# Editing a nanobody against a COQ10 START domain protein

The target is the coenzyme Q-binding protein COQ10 START domain-containing protein from Pseudomonadota.

Target sequence: MDKEIKFSKVLNVSQKKAFEVVSNFEKYKEFIPGCKNSSLIERKHSVEVGCLEFNILGKEYYIESKNILSEDSIEINQIKGPFENFKGTWMVKKENDDSCKIDFHASFRLPFLLNALTPQPLIDKFSNVVIDSFIKRVI

Starting nanobody, numbered sequentially rather than by an antibody scheme: EVQLVESGGGLVQAGESLRLSCAASGSTFPPEYMGWYRQPPGKQREGVAAILSDGIIEYAESVKGRFAISKANAKNTVYLQMNSLRPEDTAVYYCKVIISGRSYWGQGTQVTVSS

This is the structural model for those sequences.
């Protein structure tokens, strides 16, 4: 059973400002709860490889991803980490000069056994904390 | 650097048994998760069995009662005892471990069950 994260909100900030926040993952350690490291491994034009390190309730997590950036979107693909079959997308669309719509969508599985033990509502609860941190950073 | 060494695969006839092993080396921390996956010919990789550090175990429905997972904590080694093998158990078997939040995969070992 695939897990899913889906978020959409219109913000009273410019598309450019909002996109800068979501795309500058090297700054995630400054505002994402539990994020201890966020660094760039490699950048080639619109493709970035980076890593995030988290400590959540005493447990360590390491995620490495390949991100493909455009003017208004980021495609996130996990290279290393706790997820299986992970796909993620940010979309930051201009509404007018002073507002934009932010969408985030991800789907994944957890490792066998752990996926069955982790219900979707628990995923939603944790992801809402992370998403709220992004919104607060944008506004 | 963490390294996984898988062994125990091979060719057997239906009804026979095999025992797979996977030893994790290169870490000062014990695995919090050890598990087995398999990839049958032309199909996607699927979970087979897993064991957590606290002893919780789960099996795929298709192998319950035939396969048994176990571990040797002192050796950071996980085993899969595969009894009453069937041709549909033919696959490349992979071990997966999680150590300090990082996932590691073995190179895979072929299991072929002939009728």

Nothing here has been measured in an assay: all structures and effects on binding are a model's predictions.

## Candidate 1: I57F

Q: What happens when the binder's I57, in CDR2, becomes phenylalanine?

A: The edit is predicted to be beneficial. Either side chain only grazes target L113, so direct contact does not explain the gain. Elsewhere, binder A60 comes to rest against target F112, while binder I98 leaves target P111, which may reflect a small adjustment in how the nanobody sits. I57F enters the working design.

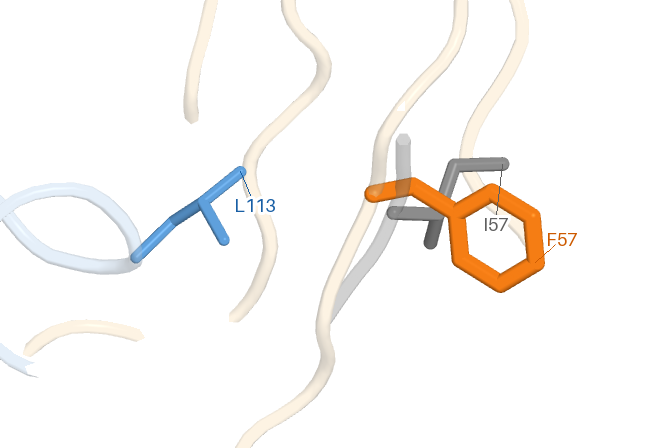
I57F beside target L113, with the old side chain gray, the new one orange and target residues blue. In every panel, a dashed line is a polar contact in that particular model; a bond that most other predictions lack is treated as absent in the text.

## Candidate 2: S100K

Q: How does the binder fare with lysine in place of S100 in CDR3?

A: The predicted effect is neutral. Serine hardly reaches target E60, whereas the longer, positively charged lysine forms a salt bridge with it. The cost of pulling water from the charges and restraining a flexible side chain may offset their attraction. The working design keeps S100.

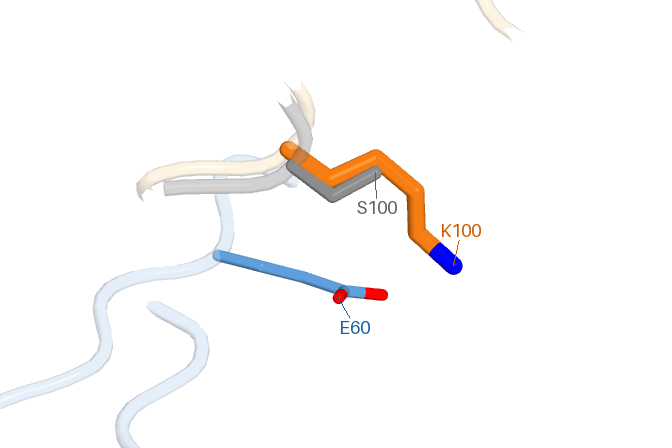
S100K shown with target E60.

## Candidate 3: I56F

Q: What does phenylalanine do in place of the binder's I56 in CDR2?

A: The modelled interface deteriorates. The ring lies against target L113, as isoleucine does, but binder E58 loses its packing with target F112 and L113. Binder I98 regains target P111, apparently without making up the difference. The edit is dropped.

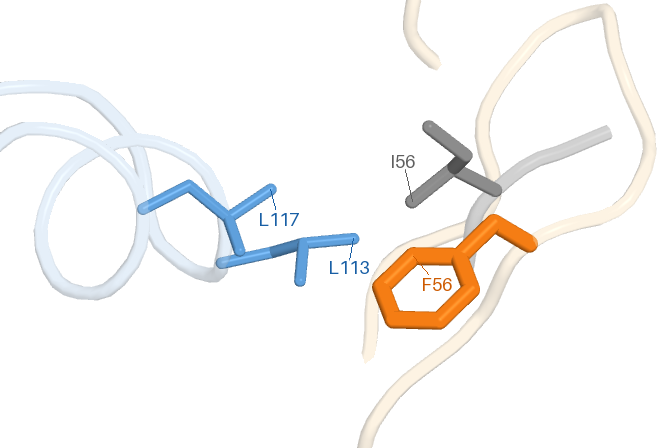
I56F near target L113 and L117.

## Candidate 4: S103N

Q: What follows from changing the binder's S103, in CDR3, to asparagine?

A: The modelled interface improves. Serine hydrogen-bonds to the backbone of target G81; asparagine packs against that residue instead, and binder K96 gains contact with target P111. A closer fit along these target loops may outweigh the lost hydrogen bond. S103N joins I57F in the working design.

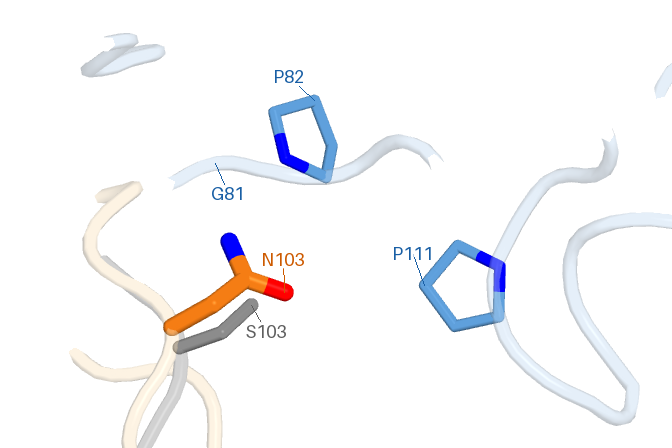
S103N with target G81, P82 and P111.

## Candidate 5: I56F

Q: With N103 now in the binder, how does the CDR2 edit I56F fare?

A: This time it is predicted to be neutral. Phenylalanine keeps the contact with target L113 and also reaches the helical L117, but the added hydrophobic contact brings no clear benefit. An edit's effect can evidently vary with its background, though neither background favors this one. I56 stays.

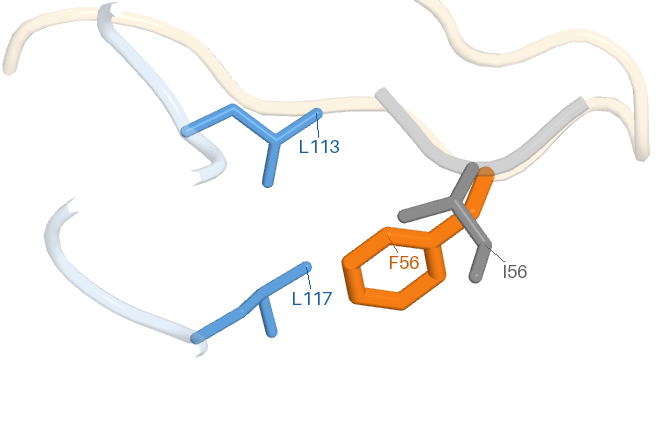
I56F alongside target L113 and L117.

## Candidate 6: L52F

Q: What if the binder's L52, in CDR2, becomes phenylalanine?

A: The edit is predicted to be strongly deleterious. Leucine nestles against target L113 and L114, while the variant yields no reliable bound arrangement. A larger, rigid ring may fit poorly against these leucines, although there are no trustworthy new contacts to confirm that. The working design retains L52.

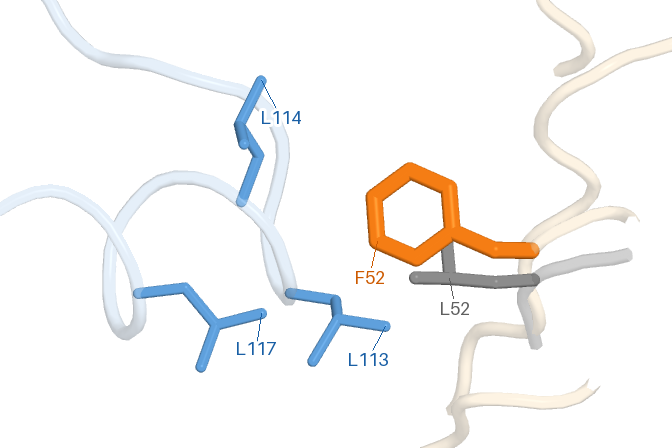
L52F with target L113, L114 and L117.

## Candidate 7: A50I

Q: How does isoleucine compare with the binder's A50 in CDR2?

A: The modelled interface deteriorates sharply. Alanine's methyl group sits against target L113, and with isoleucine the nanobody can no longer be placed with confidence. The likely reason is that there is too little room for a branched side chain. A50 is kept.

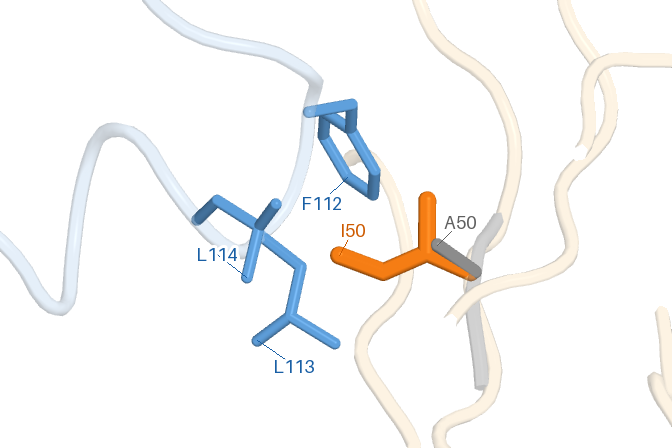
A50I laid onto the earlier design's pose, with target F112, L113 and L114.

## Candidate 8: Y33V

Q: What is the effect of replacing the binder's Y33, in CDR1, with valine?

A: It is predicted to be highly deleterious. Tyrosine spreads across target P111, F112 and L114 and hydrogen-bonds to the F112 backbone. Valine is hydrophobic but has neither that reach nor a hydroxyl, which may be why no dependable complex emerges. The working design is unchanged.

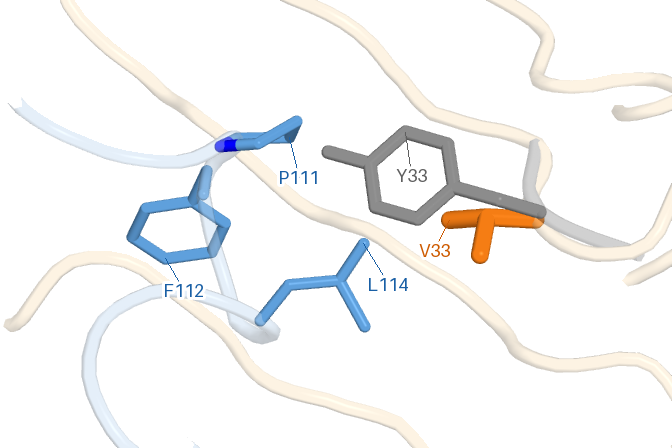
Y33V overlaid on the earlier design's pose, with target P111, F112 and L114.

## Candidate 9: Y33N

Q: What happens with asparagine in place of the same binder residue, Y33?

A: The modelled interface again deteriorates severely, leaving the binding geometry uncertain. Asparagine can form hydrogen bonds, but it is probably too short to reach the target F112 backbone, and it has no ring to cover the surrounding nonpolar surface. Y33 remains.

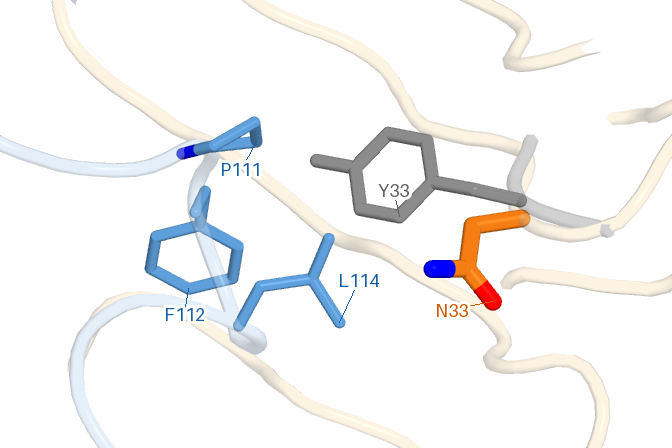
Y33N laid onto the earlier design's pose, beside target P111, F112 and L114.

## Candidate 10: R102K and N103D

Q: How do the binder's CDR3 edits R102K and N103D fare together?

A: The pair is predicted to be deleterious. Lysine preserves arginine's packing against target Y62, but aspartate only skims target G81, P82 and P111, where asparagine rests against G81. Binder G101 also loses the backbone hydrogen bond it makes with target Y62 in the working design. A negative charge may be unwelcome at position 103, but the two effects cannot be separated. Neither edit is kept.

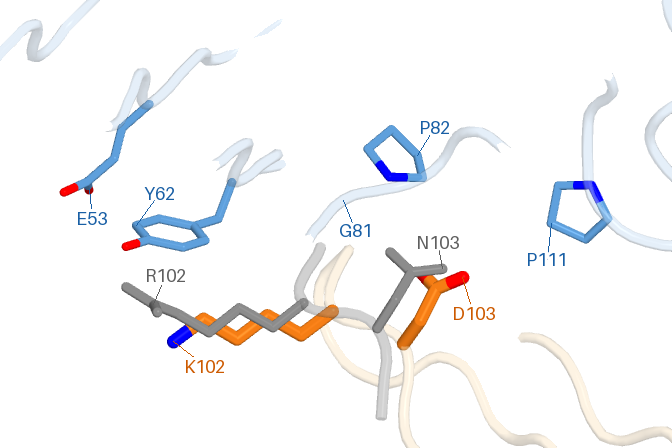
R102K and N103D with target E53, Y62, G81, P82 and P111.

## Candidate 11: G101N

Q: What comes of giving the binder's G101, in CDR3, an asparagine side chain?

A: The modelled interface deteriorates. Glycine's backbone hydrogen bond with target Y62 gives way to packing against target Y61. Binder N103 loses target G81, although binder I98 picks up target P111. Glycine's flexibility may be what lets the loop pair with this target strand. G101 stays.

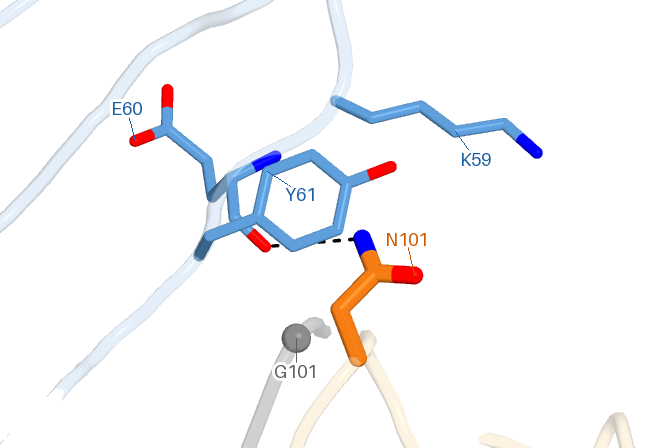
G101N near target K59, E60 and Y61.

## Candidate 12: A50V

Q: What does valine do in place of the binder's A50 in CDR2?

A: It is predicted to be strongly deleterious. Valine touches target F112 as well as L113, binder E32 gains a salt bridge with target K59, and binder S100 gains a backbone hydrogen bond with target E60. However, binder I56 comes off target L113, and binder G101 loses its bond with target Y62. The extra bulk seems to shift the interface, so new contacts need not mean a better fit. The edit is discarded.

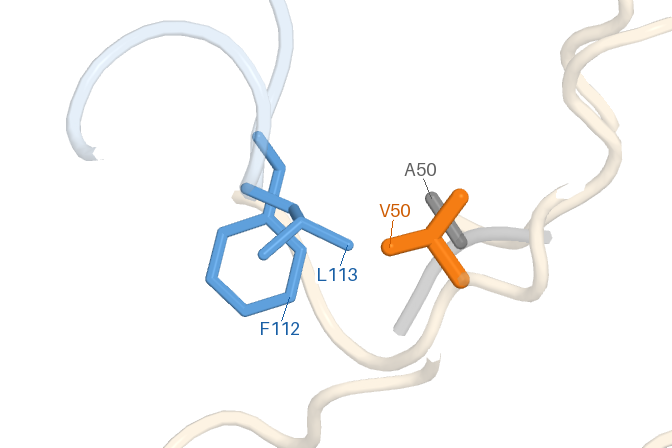
A50V beside target F112 and L113.

## Candidate 13: K96R and S100K

Q: What happens when K96R and S100K are combined in the binder's CDR3?

A: The modelled interface improves greatly. Arginine keeps lysine's salt bridge with target E84 and its packing against target P111, and adds a hydrogen bond to the backbone of target P82. Its broad guanidinium group is well suited to serving several acceptors at once. Binder K100 forms a salt bridge with target E60, which serine scarcely reaches.

S100K alone is neutral in an earlier background, which hints that arginine matters more, but K96R is never tried by itself. Both edits enter the working design.

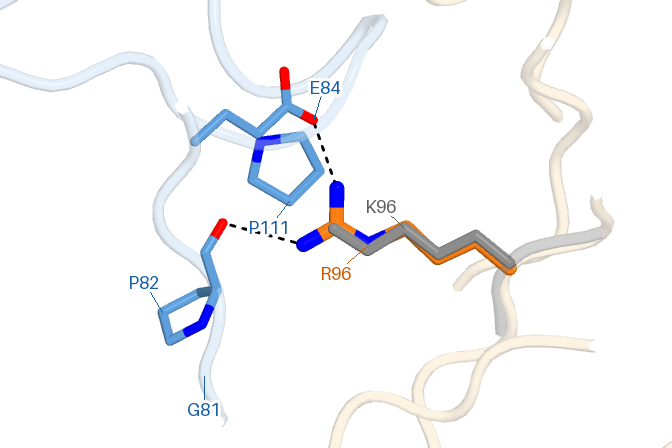
K96R with target G81, P82, E84 and P111.

## Candidate 14: R96L

Q: How does the binder respond when R96, in CDR3, becomes leucine?

A: The edit is predicted to be highly deleterious. Arginine's links to target P82, E84 and P111 disappear, and leucine finds no lasting contact of its own. Binder Y33 also stops packing against target F112. The position appears to need length and positive charge, so R96 is retained.

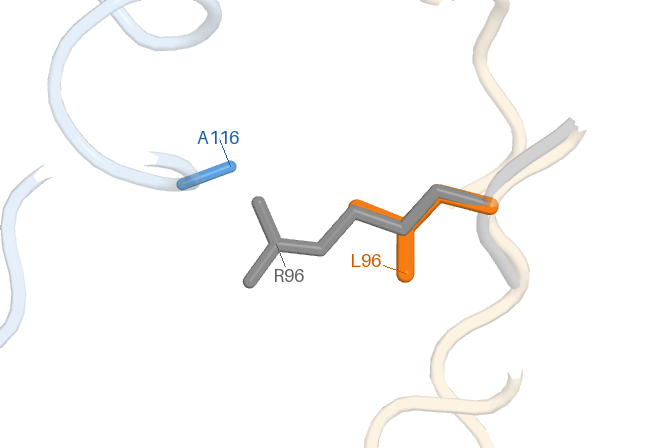
R96L with the old binder laid onto the new pose, showing target A116.

## Candidate 15: Y33P

Q: What if proline takes the place of the binder's Y33 in CDR1?

A: The modelled interface deteriorates drastically, and no credible docking arrangement remains. Proline cannot reproduce tyrosine's coverage of target P111, F112 and L114 or its hydrogen bond. It may also strain the backbone, but the missing ring and hydroxyl are common to every replacement tried here. Y33 is kept.

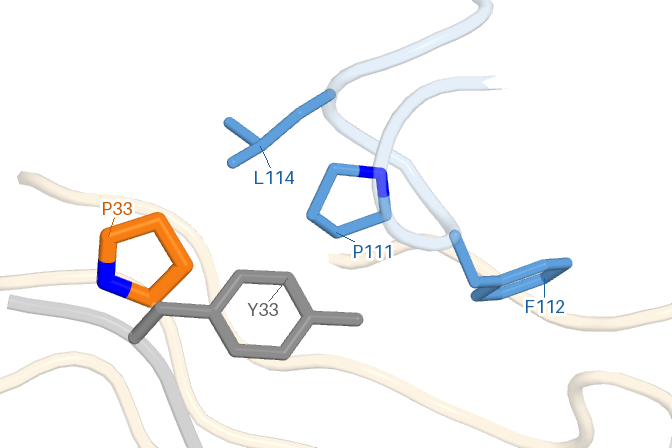
Y33P superimposed on the earlier design's pose, with target P111, F112 and L114.

## Candidate 16: Y59L

Q: What is the effect of leucine in place of the binder's Y59 in CDR2?

A: The modelled interface is essentially unchanged. Both residues only brush target F112, which suggests that this tyrosine is peripheral and its ring contributes little. The working design keeps Y59.

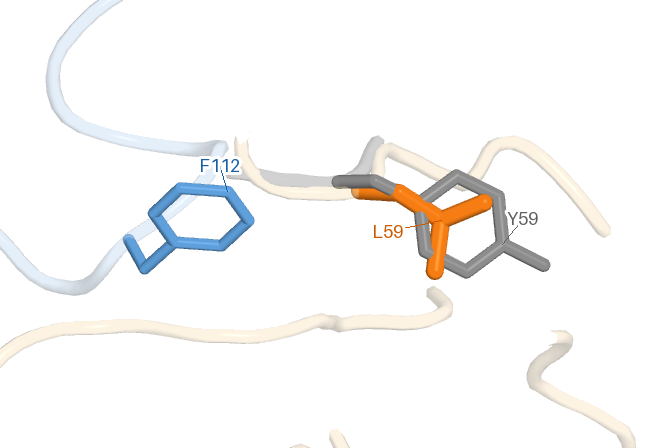
Y59L near target F112.

## Candidate 17: A50I

Q: With R96 and K100 in the binder, how does the CDR2 edit A50I fare?

A: It is again predicted to be strongly deleterious. The nanobody adopts a different pose, in which isoleucine has no stable target contact to replace alanine's with target L113. As with valine, crowding is the likely cause, and the CDR3 edits do not compensate. A50 stays.

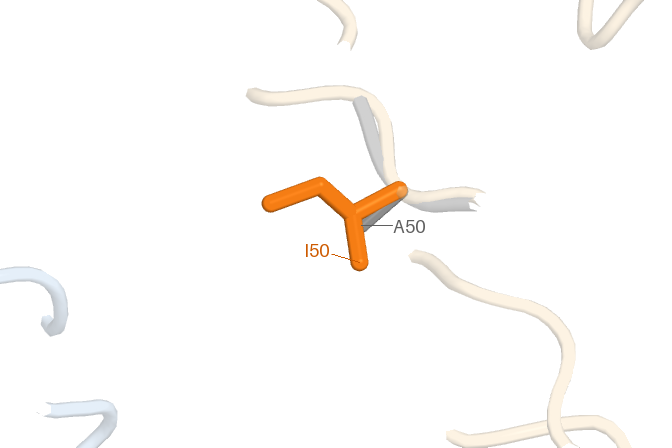
A50I with the old binder laid onto the new pose, and no target residue near enough to draw.

## The resulting design

The best design overall is candidate 13, which carries I57F, K96R, S100K and S103N. Its interface is modelled with confidence and is predicted to be far better than that of the starting nanobody.

Final sequence: EVQLVESGGGLVQAGESLRLSCAASGSTFPPEYMGWYRQPPGKQREGVAAILSDGIFEYAESVKGRFAISKANAKNTVYLQMNSLRPEDTAVYYCRVIIKGRNYWGQGTQVTVSS

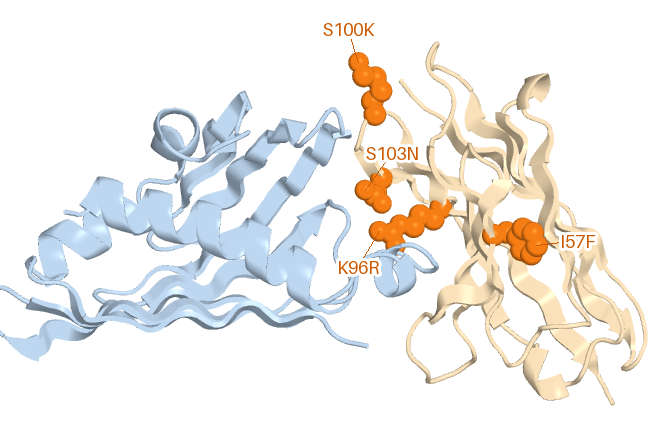
The whole final complex, with the target pale blue, the binder pale orange and side chains that differ from the start as orange spheres.

## What this target wants from a binder

The predictions favor a close fit around the target's hydrophobic stretch from P111 to L114. On the binder, that means tyrosine at 33 for packing and a hydrogen bond, a small alanine at 50, leucine at 52 and isoleucine at 56. Phenylalanine at 57 is favored, perhaps indirectly. Binder Y37, E58 and A60 also line this stretch, though no edit tests them.

In CDR3, the predictions favor a long, positive side chain at 96, with arginine engaging target E84 and the P82 backbone. Lysine at 100 pairs with target E60, but shows no benefit alone. Glycine at 101 allows backbone pairing with target Y62, arginine at 102 meets target E53 and Y62, and an uncharged asparagine at 103 fits against target G81.

The predictions argue against branched bulk at binder position 50, phenylalanine at 52, loss of the tyrosine at 33 and leucine at 96. Less severely, they disfavor G101N and the pairing of R102K with N103D, and they offer no reason to put phenylalanine at 56.